Student: The target is a thiamine pyrophosphate enzyme TPP-binding domain-containing protein from a Gammaproteobacteria bacterium.

Target sequence, possibly a single domain: MAAALQGAPEYVVCVDNKGYSASLELHKIYRSVPDVDAARDGDLRVVDESGEDYLFPSRMFEAINVPKRVHSAFQRAASL

Starting antibody Fv, numbered sequentially along each chain: VH: QVQLVQSGSEVKKPGASVTVSCKASGYNFTIHFIHWVRQAPGQGLEWIGWILPYFGDTNYGQKFEDRVSMTRETSISTAYMELRSLRSDDTAVYYCLTRFSRRSSLSDYWGQGTLVTVSS VL: DIQMTQSPSTLSASVGDRVTITCRASQTVDNGLAWYQQKPGKAPNILIYKASNLANGVPARFSGGGSGTEFTLTISGLQPDDFATYYCQQSYSSSYTFGQGTKVEIK

Here is the predicted structure of the unmutated complex.
């Protein structure tokens, strides 16, 4: 239930992609953004490297903390 | 309701820089990507890059990586695209756009476009 | 970059016709394919996303098909409002690309 709180976790891992295997990759790490309305509906808004955001049921993800090297790898394609 | 309003047209000389602004209203600016696309007169569409306002992350088309910077100011819901070292073939209408995905629907919203003319 | 090639470049048809526009990718883009409509002097708007899903508010006479490297946009029962230029666009790679466009002219 931690993922249902405001301030959505920065990183999540997909632990279930049943019904979404074409768009949601099992065991892949995603970044998420806080979407208060989606959270009320039990959804998490995730973003990916393609420049798209998506809504998926929150139960499909588990929040994680990533090592600094992983965080840095996500930022290499980004401009601060 | 959802609206993207861009800054006005610009006339520039080769070698100069231009910044186009894109002010968003009617939605949560921070959580949706802003893409920038251009269209030269009589030509097709060309993607320049995107920014995700919440994190400030960007991704640029390879053609533009050395010359483009995308930024935003979340307090005024505004995205910016700077293109440097302008050439005559950068003459185009520049658009900002966003897309809203829901579980089974998607809408897009485009700015009105900004004409940038580069002439010697 | 993944090259997107549309055919035909120009298409003339009558109101009521069924028309099909084809988009070919130089390599697989899975289902990461969108279709846009653009009328003269206006910004484009999305019609189809992820190859076959109708965007919000788009009339049911529009449909998308295909996957991988070959995609189609079909307009069943062409209307006067459908006179426009159509672009496919892949979002599979990190560097998006558009097709060169197909202009649909009403006879």
């Amino acid at each position: 239930m931690a993922a249902a709180l405001q301030g959505a976790p920065e990183y999540v891992v997909c632990v279930d992609n049943k019904g979404y295997s074409a768009s949601l990759e099992l065991h892949k790490i995603y970044r998420s953004v806080p979407d208060v309305d989606a959270a009320r509906d039990g959804d998490l808004r995730v973003v990916d490297e393609s420049g798209e955001d998506y809504l998926f049921p929150s139960r499909m993800f588990e929040a994680i903390n990533v090592p600094k090297r992983v965080h840095s790898a996500f930022q290499r394609a980004a401009s601060l | 309701q959802v609206q993207l309003v861009q800054s006005g047209s610009e006339v520039k000389k080769p070698g100069a820089s231009v910044t186009v602004s894109c002010k968003a209203s009617g939605y949560n600016f921070t959580i949706h990507f802003i893409h920038w696309v251009r269209q030269a007169p009589g030509q097709g569409l060309e993607w320049i890059g995107w920014i995700l306002p919440y994190f400030g992350d960007t991704n640029y088309g390879q053609k533009f990586e050395d010359r483009v910077s995308m930024t935003r100011e979340t307090s005024i819901s505004t995205a910016y695209m700077e293109l440097r070292s302008l050439r005559s073939d950068d003459t185009a209408v520049y658009y900002c756009l966003t897309r809203f995905s829901r579980r089974s629907s998607l809408s897009d919203y485009w700015g009105q476009g900004t004409l940038v003319t580069v002439s010697s | 970059d993944i090259q997107m090639t549309q055919s035909p470049s120009t298409l003339s048809a009558s109101v009521g016709d069924r028309v099909t526009i084809t988009c070919r990718a130089s390599q697989t883009v899975d289902n990461g394919l969108a279709w846009y409509q653009q009328k003269p002097g206006k910004a484009p708007n999305i019609l189809i996303y992820k190859a076959s899903n109708l965007a919000n508010g788009v009339p049911a006479r529009f449909s998308g098909g295909g996957s991988g490297t070959e995609f189609t946009l079909t307009i069943s029962g062409l209307q006067p409002d459908d006179f426009a230029t159509y672009y496919c666009q892949q979002s599979y790679s990190s560097s998006y690309t558009f097709g060169q466009g197909t202009k649909v002219e009403i006879k």

Tutor: Every structure and binding effect here is computed from a prediction of the interface, with nothing measured.

Student: What happens with heavy F33W, F55P, G56M and D57K together?

Tutor: Heavy F33 lies against target V47 and G51 through D53, F55 touches target E10 and R31, G56 has no steady partner, and D57 forms a salt bridge with R31. This mutant is predicted to bind far worse, with no reliable placement. Lysine may repel R31 and proline may distort CDR-H2, but the edits cannot be separated.

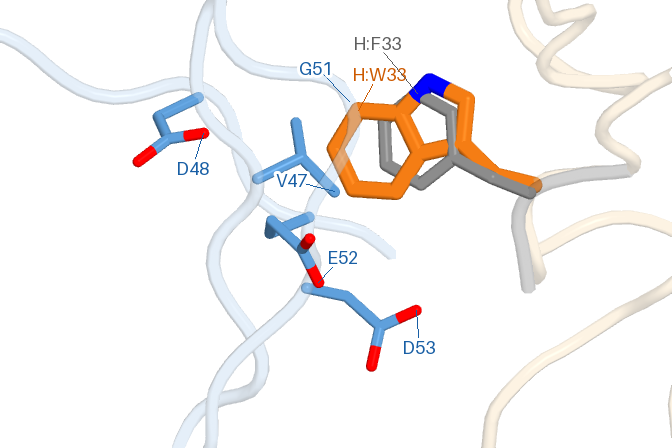
Heavy F33W is overlaid on the earlier pose near target V47 and G51 through D53, with the old side chain gray, the new orange and the target blue. Only one of the repeated predictions is pictured each time, with dashes for its possible hydrogen bonds; the text goes by what most predictions agree on, which may be fewer bonds.

Student: And heavy R103L, replacing a CDR-H3 arginine that pairs with target D43?

Tutor: Predicted binding is about the same, so we keep the starting design. Leucine meets target Y20 instead, and light K50 gains a hydrogen bond to target S23, perhaps offsetting the lost salt bridge and other heavy-chain contacts.

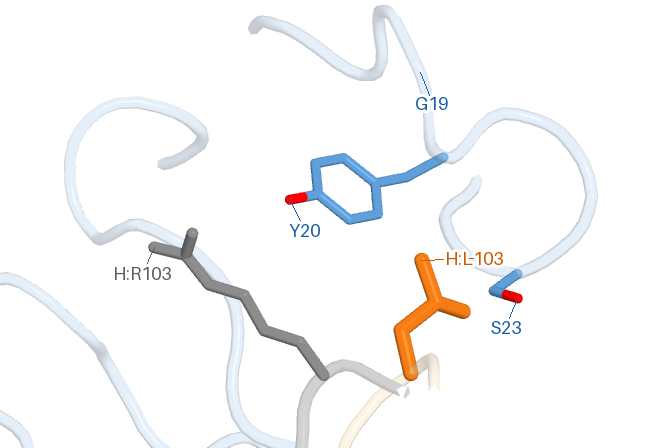
Heavy R103L is shown near target Y20 and S23, with the old binder overlaid on the new pose.

Student: What about heavy I31K with R102G?

Tutor: Heavy I31 rests on target V33, D35 and R45, while R102 sits near the like charge of R45. The pair gives a large predicted gain and becomes the running best. The pose shifts: K31 forms salt bridges with target D35 and D37, though it is near R45, and G102 makes a backbone hydrogen bond with target L55. Glycine plausibly relieves repulsion and lets the loop approach, but neither edit is isolated.

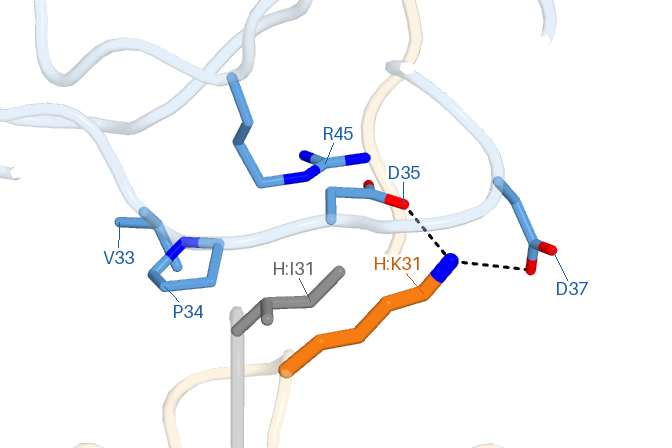
Heavy I31K is shown beside target D35, D37 and R45.

Student: From there, what do heavy Y54R and S101R do?

Tutor: Heavy Y54 touches target L5 and P34. Heavy S101 hydrogen-bonds to target R45 and the D53 backbone, and touches target Y54. A large loss is predicted, and the complex has no dependable pose. An arginine at 101 could crowd this spot and repel R45, though losing the ring at heavy 54 may also matter.

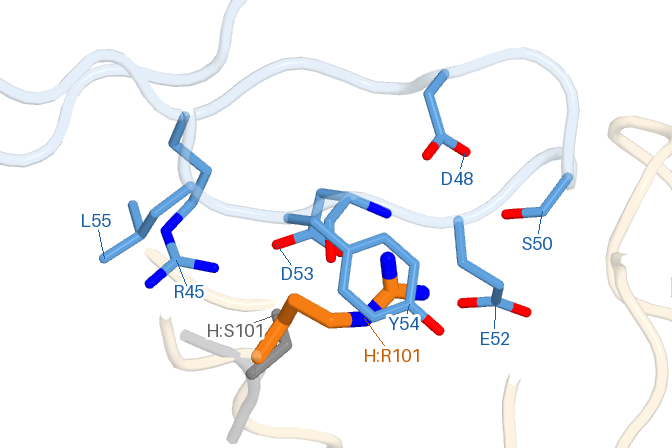
Heavy S101R is overlaid on the earlier pose near target R45, D53 and Y54.

Student: How about heavy T58V and R103S with light S91T and Y92W?

Tutor: Heavy T58 grazes target A78 and S79, and R103 pairs with target D43 while lying along L55 and P57. Light S91 hydrogen-bonds to the target S50 backbone and touches E52, and Y92 brushes target E49 and S50. The set is expected to hurt badly, leaving the placement uncertain. Serine cannot match arginine's reach, and the light-chain edits add bulk, but no single cause stands out.

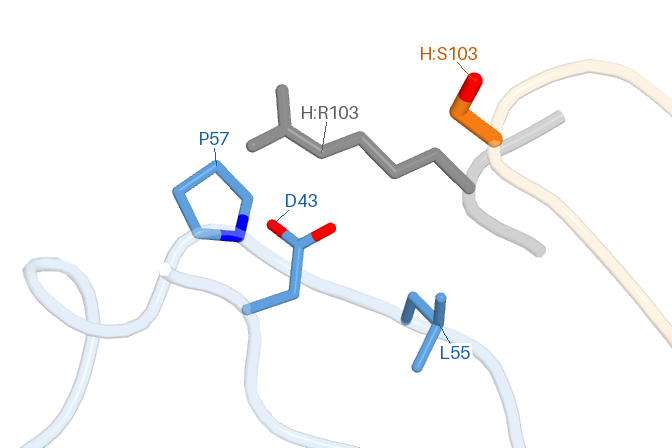
Heavy R103S is overlaid on the earlier pose near target D43, L55 and P57.

Student: Heavy F33 in CDR-H1 now rests against target V33 and D53. What does F33N do?

Tutor: It is predicted to bind far worse. Asparagine makes a hydrogen bond to the target G51 backbone, which apparently cannot replace the broad nonpolar surface of the ring.

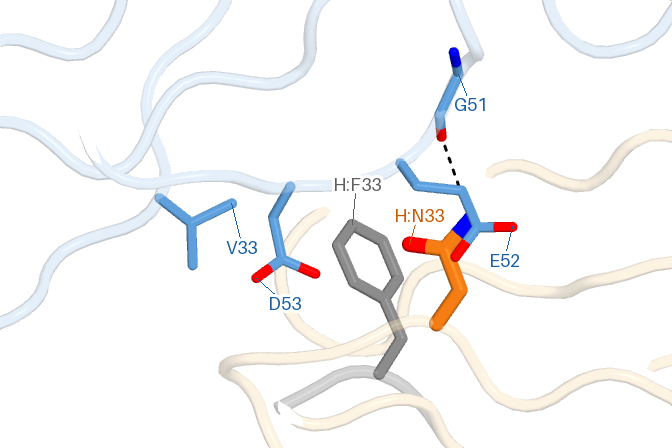
Heavy F33N is shown near target V33, G51 and D53.

Student: And heavy Y54F with light S91N?

Tutor: Heavy Y54 contacts target L5 and P34, and light S91 contacts target S50 and E52. The result is a large predicted loss. Phenylalanine keeps P34 but loses L5, while asparagine keeps the serine's contacts. Such small differences do not explain the drop, or tell us which edit causes it.

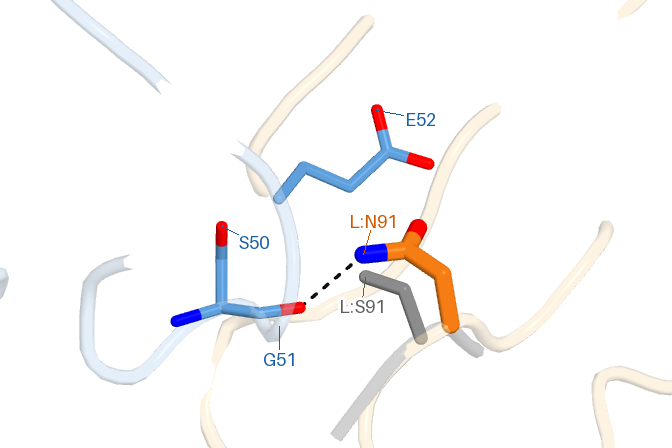
Light S91N is shown beside target S50, G51 and E52.

Student: Heavy H32 only skims target R45. What about H32Y?

Tutor: This mutant is predicted to bind better and becomes the running best. Tyrosine lies against R45, probably because its larger ring offers more surface to the arginine's flat, charged end.

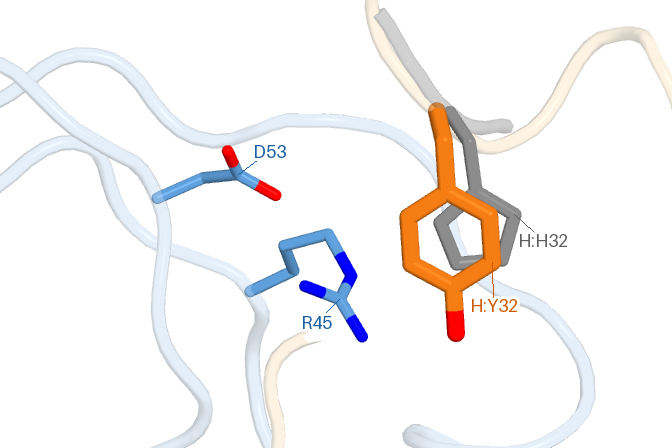
Heavy H32Y is shown near target R45 and D53.

Student: What does light Y96R do in CDR-L3?

Tutor: The tyrosine hydrogen-bonds to the target G51 backbone and to E52, which it also leans on. Predicted binding hardly changes, so the edit is left out. Arginine keeps the G51 bond and forms a salt bridge with E52, while heavy L106 loses touch with target Y54. It looks like an even trade.

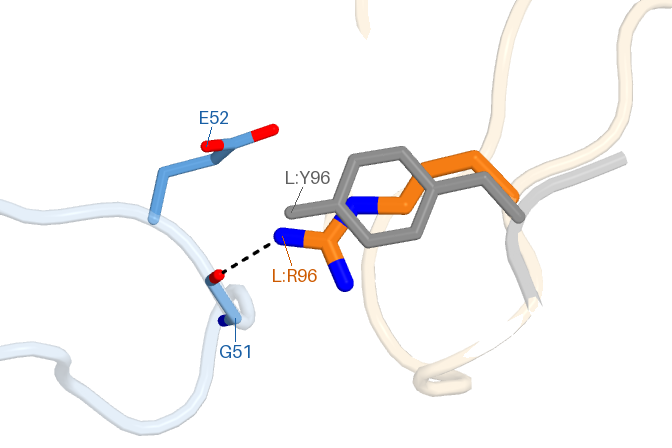
Light Y96R is shown beside target G51 and E52.

Student: Heavy R99 lies against target E52 and forms a salt bridge with it. How does R99Y fare?

Tutor: It brings a large predicted loss, with no trustworthy pose. Since this is a lone edit, the arginine seems important, most likely because it balances the charge of E52 as tyrosine cannot.

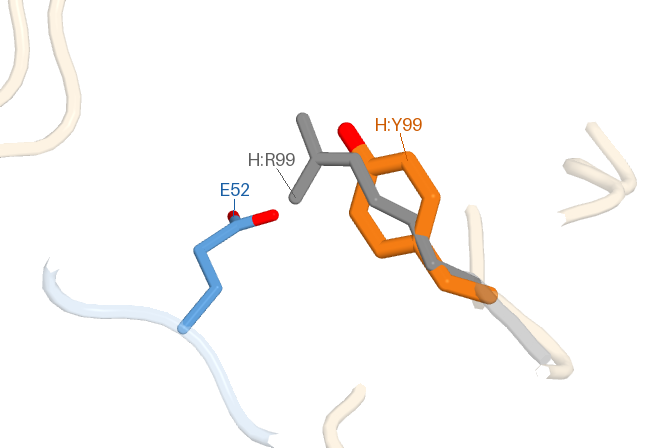
Heavy R99Y is overlaid on the earlier pose near target E52.

Student: And heavy K31T, where lysine pairs with target D35 and D37 and sits near R45?

Tutor: The prediction is essentially unchanged, and the running best stays. Threonine simply touches D35. The salt bridges seem dispensable, perhaps because repulsion from R45 offsets their benefit.

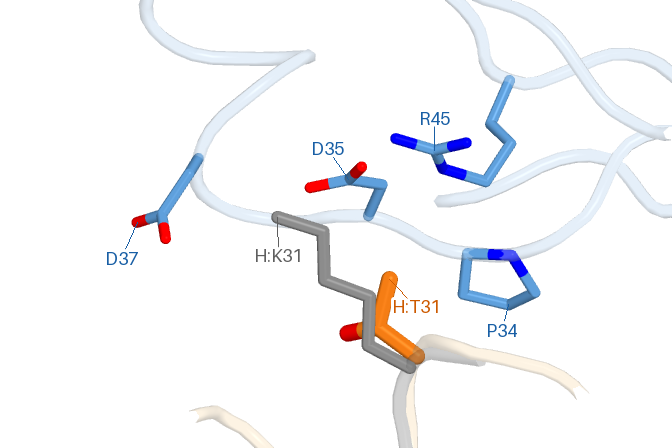
Heavy K31T is shown near target D35, D37 and R45.

Student: What if heavy K31T comes with light S95L?

Tutor: The lysine has those same neighbors, and light S95 has no steady target contact. Predicted binding stays level, so neither edit is kept. T31 again touches D35, leucine reaches target S79, and light Y92 and S94 gain hydrogen bonds to the target backbone. Evidently, extra contacts need not improve the prediction.

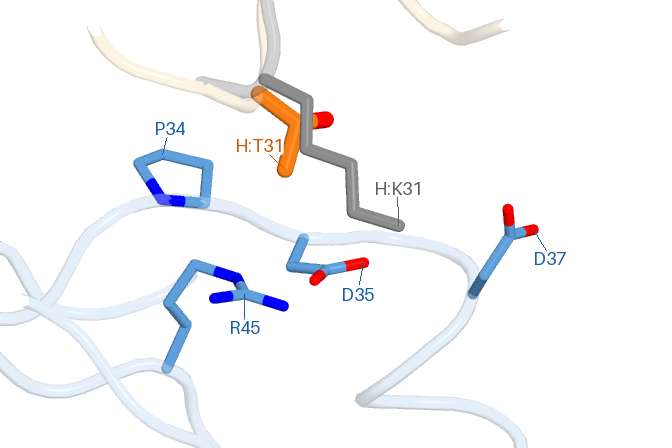
Heavy K31T is shown with target P34, D35, D37 and R45.

Student: What about light S91R, at the serine that bonds to the target S50 backbone and touches E52?

Tutor: It is predicted to bind far worse. Arginine forms a salt bridge with E52, but the S50 bond disappears and light Y96 no longer rests against E52. This position may need a small side chain, which would also fit the losses in the mutants containing S91T and S91N.

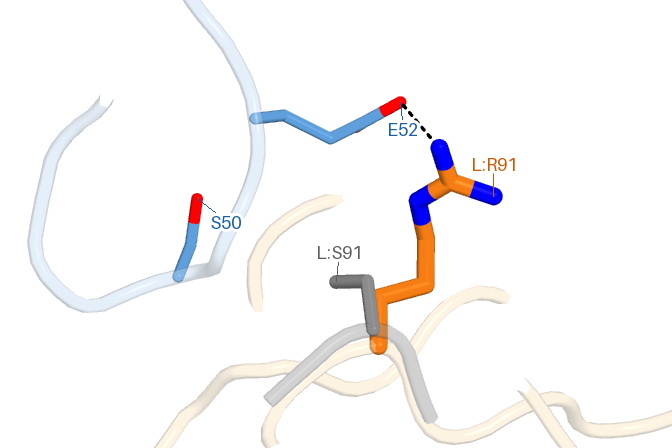
Light S91R is shown beside target S50 and E52.

Student: How do heavy K31T and F100I fare with light Y92S and Y96R?

Tutor: Heavy K31 pairs with target D35 and D37, and F100 has no steady target partner. Light Y92 brushes target E49 and S50, and Y96 bonds to target G51 and E52. The combination is expected to help, and all four edits enter the running best.

T31 touches D35, R96 keeps the G51 bond and pairs with E52, and heavy Y32 gains a hydrogen bond to target R45. I100 and S92 add no contacts. K31T and Y96R are each neutral alone, so the gain may come from the other edits reshaping the loops, or from the combination.

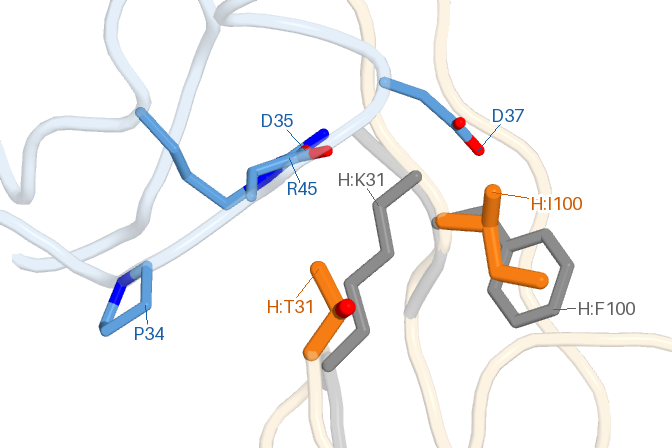
Heavy K31T and F100I are shown with target D35, D37 and R45.

Student: Light D30 in CDR-L1 sits near the like charge of target E49. What does D30T do?

Tutor: It makes no real difference to predicted binding and is not carried forward. Threonine touches E49 and hydrogen-bonds to its backbone. The original repulsion may be weak, perhaps screened by water.

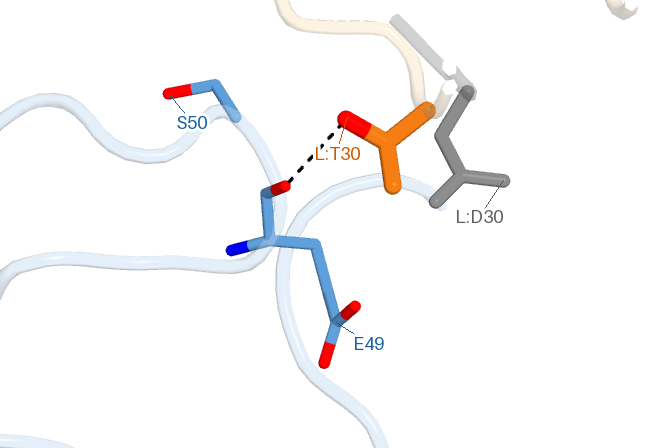
Light D30T is shown near target E49 and S50.

Student: And heavy S101N and R103L with light G32I and R96Y?

Tutor: Heavy S101 bonds to target R45 and D53 and touches target Y54, while R103 contacts target D43, L55 and P57. Light G32 grazes target S50, and R96 engages target G51 and E52. This mutant is predicted to bind far worse.

The pose shifts. N101 keeps the hydrogen bonds but leaves Y54, L103 touches D43 and L55, I32 meets E52, and Y96 moves to S50. The salt bridges at 103 and 96 vanish, and heavy F33 and F55 lose some nonpolar contacts. Leucine at 103 and tyrosine at 96 are tolerated in earlier designs, so added bulk at heavy 101 or light 32 is a plausible cause, though unproven.

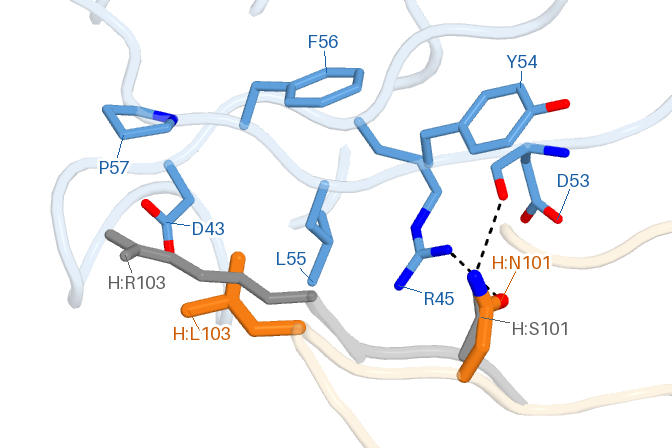
Heavy S101N and R103L are shown near target D43, R45, D53 and L55.

Student: What about light G32Q alone, at that glycine skimming target S50?

Tutor: It is expected to hurt, so glycine stays. Glutamine bonds to the target E49 backbone and touches S50, and light S94 reaches target L80. However, heavy F33 loses target V33 and heavy F55 loses target G7. As with isoleucine, a side chain here may nudge the heavy chain off its contacts.

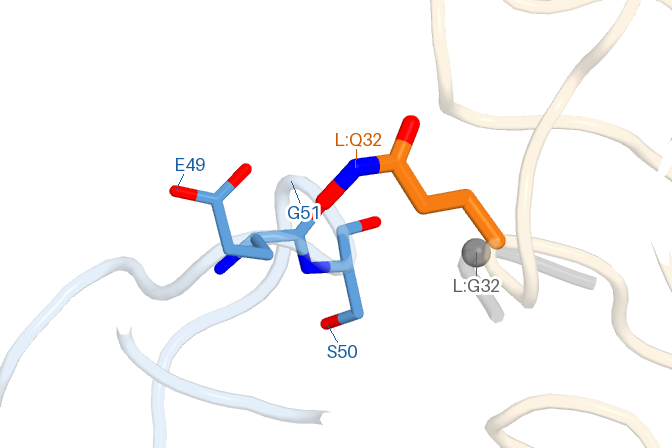
Light G32Q is shown beside target E49, S50 and G51.

Student: Which design comes out best overall?

Tutor: The one carrying heavy I31T, H32Y, F100I and R102G with light Y92S and Y96R. It is predicted to bind far better than the start, with a confidently modelled interface.

Final sequence: VH: QVQLVQSGSEVKKPGASVTVSCKASGYNFTTYFIHWVRQAPGQGLEWIGWILPYFGDTNYGQKFEDRVSMTRETSISTAYMELRSLRSDDTAVYYCLTRISGRSSLSDYWGQGTLVTVSS VL: DIQMTQSPSTLSASVGDRVTITCRASQTVDNGLAWYQQKPGKAPNILIYKASNLANGVPARFSGGGSGTEFTLTISGLQPDDFATYYCQQSSSSSRTFGQGTKVEIK

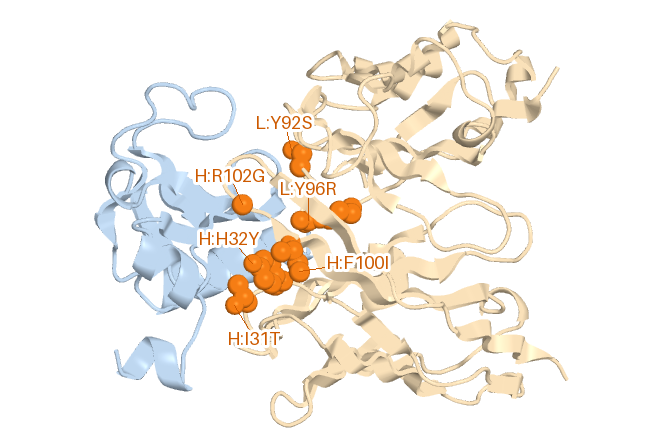
The whole final complex is shown with the target pale blue, the binder pale orange and side chains that differ from the start as orange spheres.

Student: So what does this target want from a binder?

Tutor: The predictions favor arginine at heavy 99 against target E52, with either arginine or tyrosine at light 96 beside it. They favor aromatic rings at heavy 32, on target R45, and heavy 33, on target V33, V47 and D53. The best design also holds target P34 with heavy Y54 and F55, and pairs heavy D57 with target R31 and heavy R103 with target D43, though support for each is less direct.

Small residues appear to suit the close approaches: heavy S101 and G102 along the target strand from D53 to L55, and light G32 and S91 at the turn around target S50. Heavy 31 and light 30 are more forgiving. The predictions argue against adding bulk at the close approaches, stripping the ring from heavy 33 or removing the charge at heavy 99. A new salt bridge or hydrogen bond is not expected to help if it displaces the contacts already holding the interface.